The target is a bacterial DUF2750 domain-containing protein.

Target sequence: MSQSGSQAAAFFREVRQSRVVWLVRDNDGMPTHLSADDTRSLPFWSTSARAQRAAKIWGHGLRVESMPLETWRDRELPDYARDGLKIGINWSGSRLVGWDFTPLEVLNRLAAAD

Starting minibinder: PPLSPEELDRVFARMAARALEIAARKGKMPSSPDATAVLRELAGDLPPEDKEELRRRLRRFIFRRAQAAGEGDYLPVIKVP

In silico complex, binder last:
């Protein structure tokens, strides 16, 4: 299993247990990344520590923030889908890379463990 | 009671106009605190479901306008009052 695939699996395990999703932001909001194929991804992390490492790597005053898993699942993911965003999962390393999923794929992964 | 679709459209139009006024003064689309203030001012007394719908519309409006203007790749965080 690739390092990115292992980190994605950890995300789903960890958020099911903690019931919390983490993000990074500043006063402008949550940074996104635009891929060469014009898809835009919004990243999230399964633990505060993972988000803190990512914020440090991204730099420039980003801070971590959390939200309840139920809020993220039921309110935010559907709206991200309407905006055409993909969801970055536990991006890490000096280039902050990892798996990106559609919001529907994330919802399916969350529902599959139930 | 929840607003009609037409009433929501009118409230949103005022919110969009306020966001553009801020952008004209500051030279960039509103920050997350500025956008939260717009929602609070123009929609703060509305039922929760209407506030949430307006939050989503305002977030999308700012996000798409900032992208079109080349201002960066941020999704605003707008708090419901």

Every structure and every effect on binding described here is computed rather than measured.

## Candidate 1

Problem: The starting design is the first parent. Its loop residue Val77 rests against target Arg25, Gly29 and Met30. What would you expect valine 77 to isoleucine to do to binding?

Solution: Probably nothing: predicted binding is about the same, so the parent stays. Isoleucine meets the same residues, and its extra carbon apparently adds little.

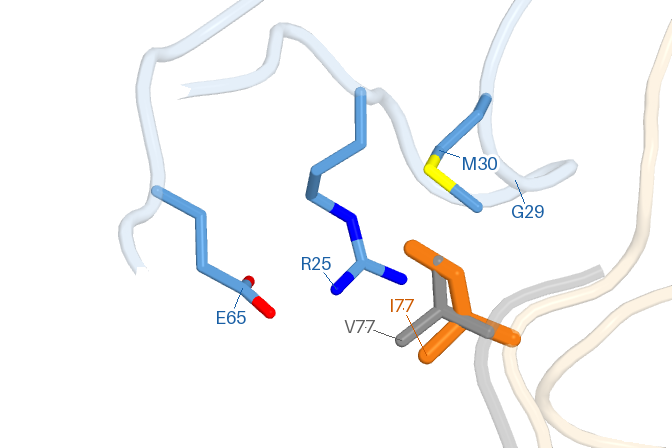
Valine 77 to isoleucine, with the old side chain gray, the new one orange, and target Arg25, Gly29, Met30 and Glu65 blue. The close-ups each come from a single predicted structure, whose polar contacts are dashed; the description keeps to bonds found in a majority of the models.

## Candidate 2

Problem: Pro76, in the same binder loop, only grazes target Asp28 and Gly29. Should proline 76 to histidine be considered a gain-of-binding replacement?

Solution: No, it is predicted to lose a great deal. Histidine makes equally little contact, while binder Ser32 and Pro33 lose their hold on target Asn27. Proline may matter because its ring restrains the loop.

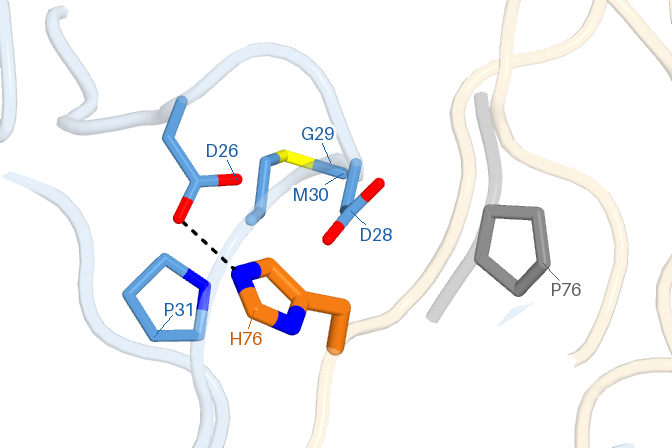
Proline 76 to histidine near target Asp28 and Gly29, with the old binder laid onto the new pose.

## Candidate 3

Problem: Arg55, in the binder's third helix, forms a salt bridge with Glu76 on a target helix. How would a candidate carrying arginine 55 to aspartate fare against the parent?

Solution: Likely far worse, with no reliable placement on the target predicted. Aspartate would bring a negative charge toward target Glu76, plausibly turning attraction into repulsion.

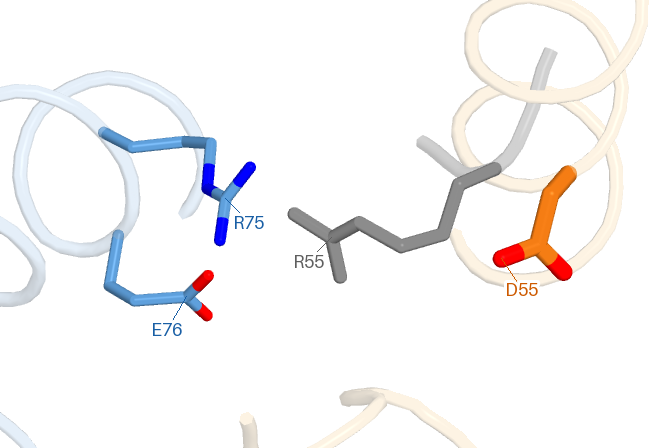
Arginine 55 to aspartate, with target Arg75 and Glu76.

## Candidate 4

Problem: Binder Pro76 lies lightly against target Asp28 and Gly29. Does proline 76 to glycine make the binder stick better?

Solution: No, predicted binding is much worse, and the complex is too uncertain to interpret. Glycine is the most flexible residue, so this result, like that for histidine, suggests that the loop relies on proline's stiffness.

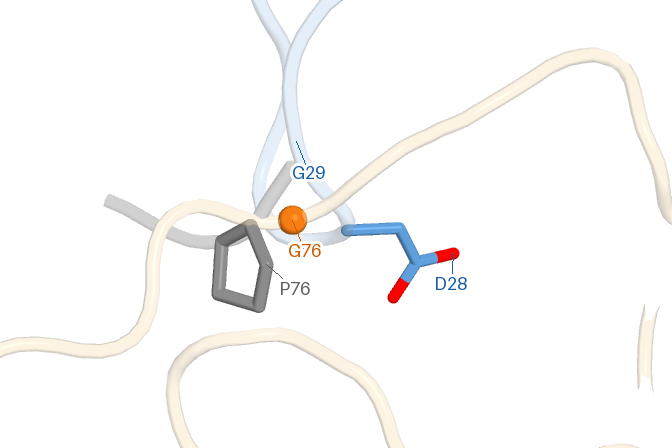
Proline 76 to glycine, with target Asp28 and Gly29.

## Candidate 5

Problem: Ser32, in the binder's second helix, hydrogen-bonds to the backbone of target Asn27 and Asp28, and its own backbone also bonds to Asn27. What should serine 32 to alanine do to binding?

Solution: It is predicted to weaken it. Alanine leans on target Asp28 without those hydrogen bonds, and binder Lys28 loses its salt bridge to that aspartate. The serine hydroxyl probably helps seat the helix against this target loop.

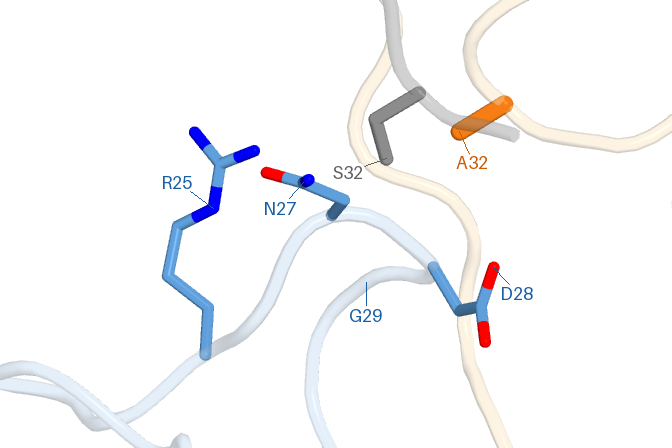
Serine 32 to alanine, with target Asn27 and Asp28.

## Candidate 6

Problem: Binder Arg55 pairs with target Glu76, and binder Val77 touches target Arg25, Gly29 and Met30. Does arginine 55 to histidine with valine 77 to asparagine count as a gain in binding?

Solution: No, the predicted loss is large, and no dependable complex emerges. Short, mostly neutral histidine probably cannot keep the salt bridge, and polar asparagine may pack poorly. Their effects cannot be separated.

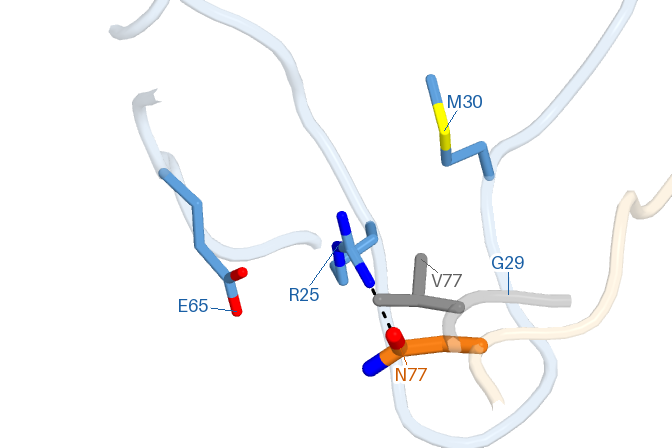
Valine 77 to asparagine, with target Arg25, Gly29 and Met30.

## Candidate 7

Problem: Binder Ser32 bonds to target Asn27 and Asp28, while binder Val77 covers target Arg25, Gly29 and Met30. With serine 32 to asparagine and valine 77 to lysine, how would the binder compare with its parent?

Solution: Far worse, by prediction. Binder Asn32 keeps only a bond to the backbone of target Asn27. Binder Lys77 gains a salt bridge to target Glu65 but approaches the target's positive Arg25. Lost hydrogen bonding, repulsion or both may outweigh the new pairing.

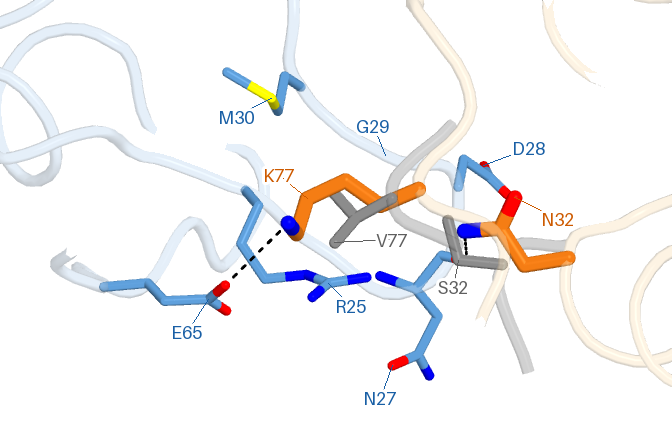
Serine 32 to asparagine and valine 77 to lysine, with target Arg25, Asn27, Asp28 and Glu65.

## Candidate 8

Problem: The binder's loop residues Lys28 and Asp73 form salt bridges with target Asp28 and Arg40, respectively, and the Asp73 backbone bonds to target Thr32. Does lysine 28 to arginine with aspartate 73 to proline improve binding?

Solution: No, predicted binding stays roughly where it was, and the parent is kept. Arginine preserves the bridge to target Asp28. Proline gives up the bridge to target Arg40 but retains the packing there and the backbone bonds, suggesting that charge at binder position 73 is dispensable.

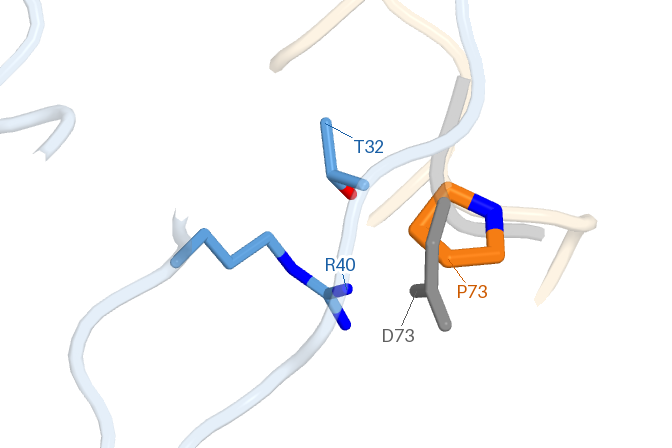
Aspartate 73 to proline, with target Thr32 and Arg40.

## Candidate 9

Problem: Binder Lys28 pairs with target Asp28. What effect, if any, would you expect from lysine 28 to phenylalanine?

Solution: Binding is predicted to weaken. Phenylalanine finds no lasting contact, and binder Leu75 stops packing against target Met30. New hydrogen bonds from binder Arg64 and Gly72 apparently do not compensate. Arginine's tolerance in the previous candidate also hints that positive charge suits this spot.

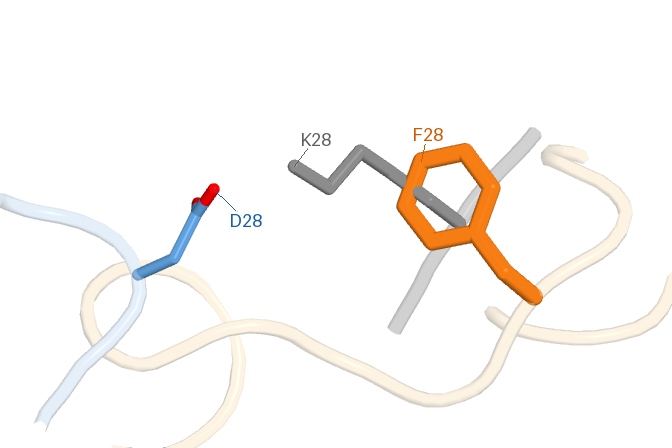
Lysine 28 to phenylalanine, with target Asp28.

## Candidate 10

Problem: Arg14, in the binder's first helix, has no persistent target contact, whereas binder Ser32 bonds to target Asn27 and Asp28. Is arginine 14 to alanine with serine 32 to glycine a gain-of-binding variant?

Solution: No, it loses predicted binding. Binder Ala14 remains unengaged, Gly32 merely brushes the target loop, and binder Lys28 and Lys79 lose their salt bridges. The missing hydroxyl is a plausible cause, as with alanine at 32, although this pair does not isolate it.

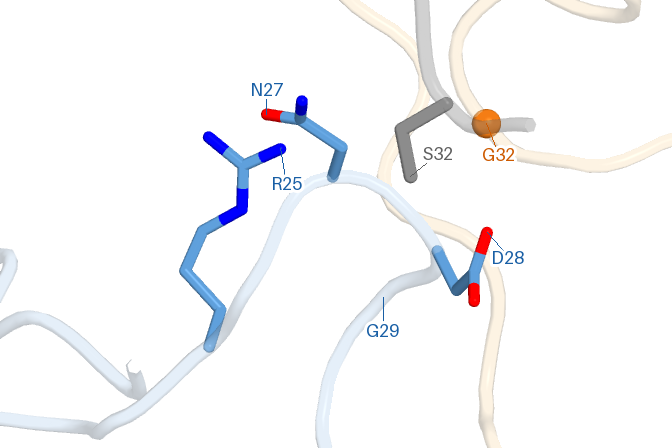
Serine 32 to glycine, with target Asn27 and Asp28.

## Candidate 11

Problem: The binder's loop residue Leu75 nestles among target Met30, Leu42, Tyr80 and Leu85, and bonds to Met30 backbone to backbone. Were the binder to carry leucine 75 to valine, how would it fare?

Solution: It is predicted to be on par with the parent, which stays. Valine keeps the backbone bond and touches target Met30 and Leu42, but falls short of Tyr80 and Leu85. Binder Arg59 now lies against target Tyr80, perhaps offsetting the loss.

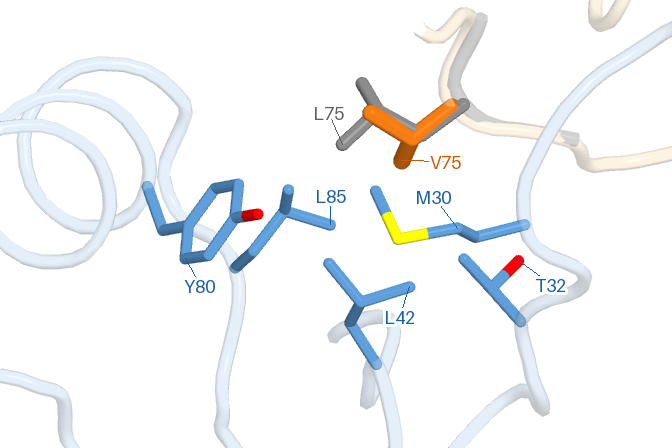
Leucine 75 to valine, with target Met30, Leu42, Tyr80 and Leu85.

## Candidate 12

Problem: Binder Leu75 occupies the hydrophobic patch of target Met30, Leu42, Tyr80 and Leu85. Does leucine 75 to tyrosine make the binder stick better?

Solution: Yes, predicted binding improves, and this candidate becomes the parent. Tyrosine keeps the backbone bond to target Met30, packs against Leu42, Tyr80, Asp83 and Leu85, and hydrogen-bonds to Asp83. A ring with a polar tip seems to suit a greasy patch with an acidic rim. The gain comes even though binder Lys28 loses its salt bridge and binder Ser32 its bonds to target Asn27.

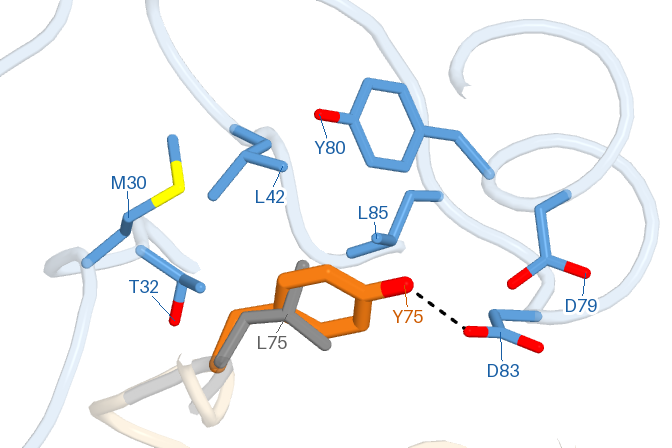
Leucine 75 to tyrosine, with target Met30, Leu42, Tyr80, Asp83 and Leu85.

## Candidate 13

Problem: Binder Tyr75 now spans that patch and bonds to target Asp83. What would you expect tyrosine 75 to asparagine to do to binding?

Solution: The prediction is a severe weakening, with no trustworthy binding arrangement. Asparagine can form hydrogen bonds, but probably offers too little of the nonpolar surface that leucine, valine and tyrosine all supply.

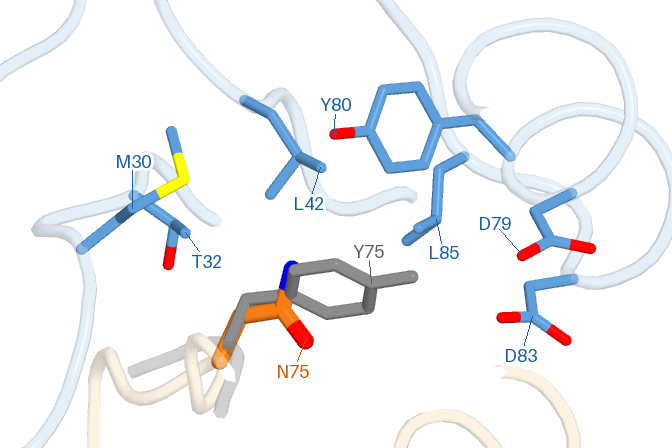
Tyrosine 75 to asparagine, with target Met30, Leu42, Tyr80, Asp83 and Leu85.

## Candidate 14

Problem: Arg59, in the binder's third helix, forms salt bridges with target Glu76 and Asp79. Should arginine 59 to histidine be considered a gain in binding?

Solution: No, computed binding falls steeply. Histidine forms no salt bridge and only skims target Asp83, while binder Arg56 loses its packing against target Asp79. This acidic helix seems to need arginine's reach and charge.

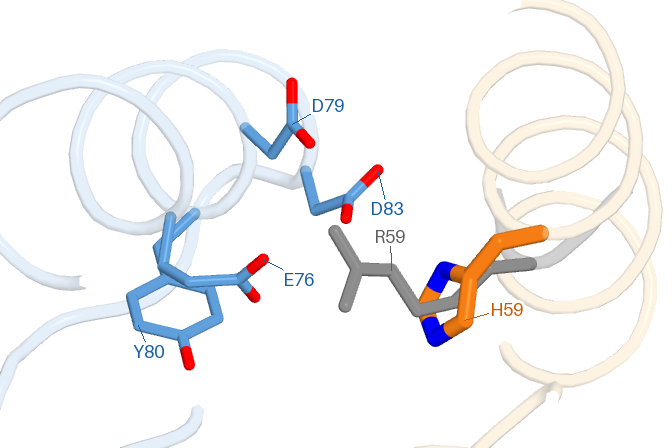
Arginine 59 to histidine, with target Glu76, Asp79, Tyr80 and Asp83.

## Candidate 15

Problem: Lys79, in the binder's terminal loop, pairs with target Glu65 and sits near target Arg25. How would lysine 79 to aspartate fare relative to the parent?

Solution: Better, by prediction, and it becomes the new parent. Binder Asp79 forms a salt bridge with target Arg25. Turning that repulsion into attraction is apparently worth more than the lost pairing with target Glu65.

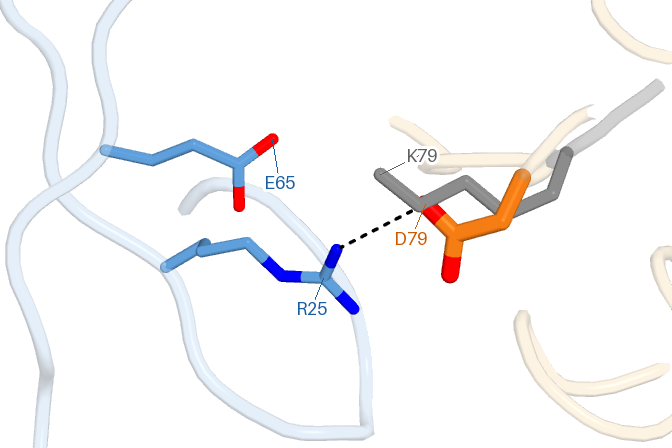
Lysine 79 to aspartate, with target Arg25 and Glu65.

## Candidate 16

Problem: Arg60, in the binder's third helix, lies against target Arg82. Binder Asp73 pairs with target Arg40 and bonds through its backbone to target Thr32. Does arginine 60 to glycine with aspartate 73 to glutamate tighten binding?

Solution: Yes, modelled binding improves, and both replacements are carried forward. Binder Gly60 scarcely meets target Asp83, and binder Glu73 keeps the backbone bonds without the salt bridge. Binder Phe63 shifts onto target Arg40, and binder Arg64 settles against target Asp83. Relief of repulsion from target Arg82 may help, but neither replacement is tested alone.

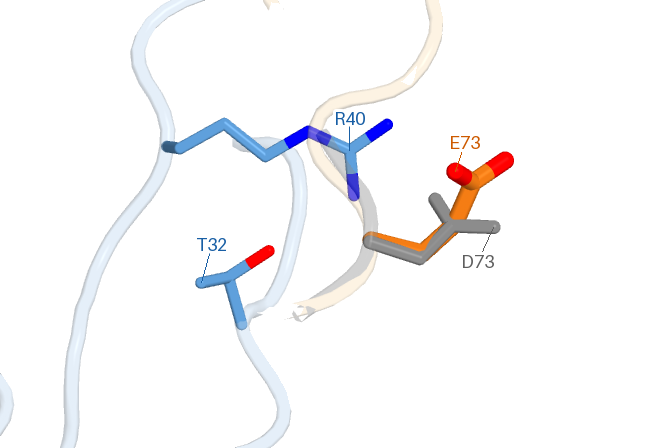
Aspartate 73 to glutamate, with target Thr32 and Arg40.

## Candidate 17

Problem: Binder Tyr75 touches target Met30, Leu42, Tyr80 and Leu85 and hydrogen-bonds to target Asp83. What should tyrosine 75 to phenylalanine do to binding, if anything?

Solution: It is predicted to weaken it, so tyrosine stays. Phenylalanine keeps the hydrophobic packing and the backbone bond but loses contact with target Asp83. Because only the hydroxyl differs, its hydrogen bond probably explains tyrosine's advantage.

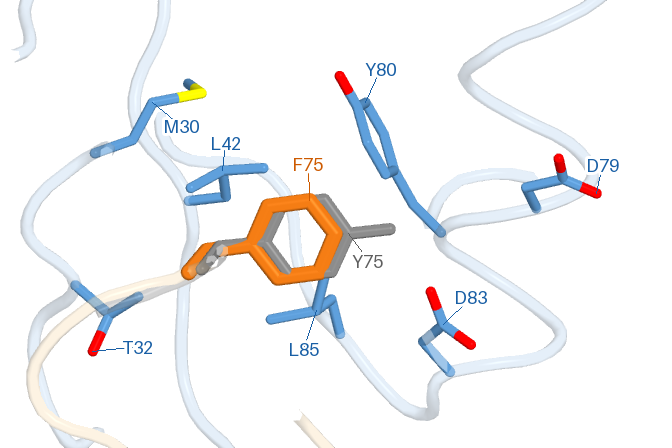
Tyrosine 75 to phenylalanine, with target Met30, Leu42, Tyr80, Asp83 and Leu85.

## The resulting design

Candidate 16 is the best overall, with predicted binding far better than the start and a confidently modelled interface. It carries leucine 75 to tyrosine, lysine 79 to aspartate, arginine 60 to glycine and aspartate 73 to glutamate.

Final sequence: PPLSPEELDRVFARMAARALEIAARKGKMPSSPDATAVLRELAGDLPPEDKEELRRRLRGFIFRRAQAAGEGEYYPVIDVP

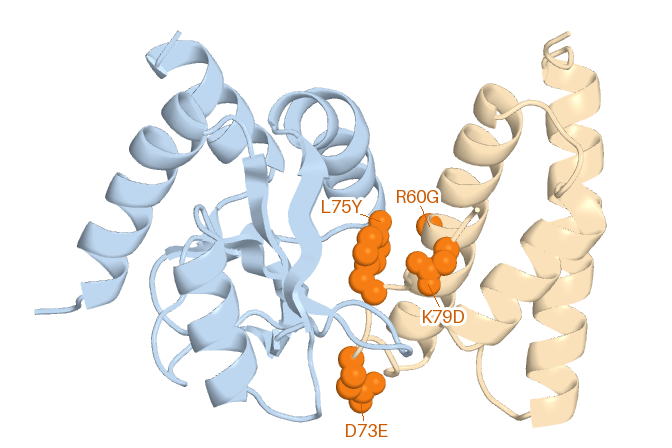
The final complex, with the target pale blue, the binder pale orange, and side chains that differ from the start as orange spheres.

## What this target wants

The predictions favor a binder loop whose backbone bonds to target Met30 and Thr32. Within that loop, position 75 does best with tyrosine, which covers the hydrophobic patch and reaches target Asp83. Binder position 76 favors proline, 77 accepts valine or isoleucine, and 79 prefers aspartate to lysine opposite target Arg25. Binder position 73 seems to work mainly through its backbone. Binder Tyr74 and Phe63 also pack against the target, though no replacement tests them.

On the binder's third helix, the predictions favor long, positive side chains at 55 and 59, facing target Glu76 and Asp79, while arginine at 60, beside target Arg82, appears unnecessary. In the starting design they also favor serine at binder position 32 and a positive charge at 28, although the final design lacks the latter's salt bridge.

The replacements they discourage are those that remove binder Arg55, Arg59 or Pro76, take the hydroxyl from binder Ser32 or Tyr75, or put a small polar side chain into the target's hydrophobic patch.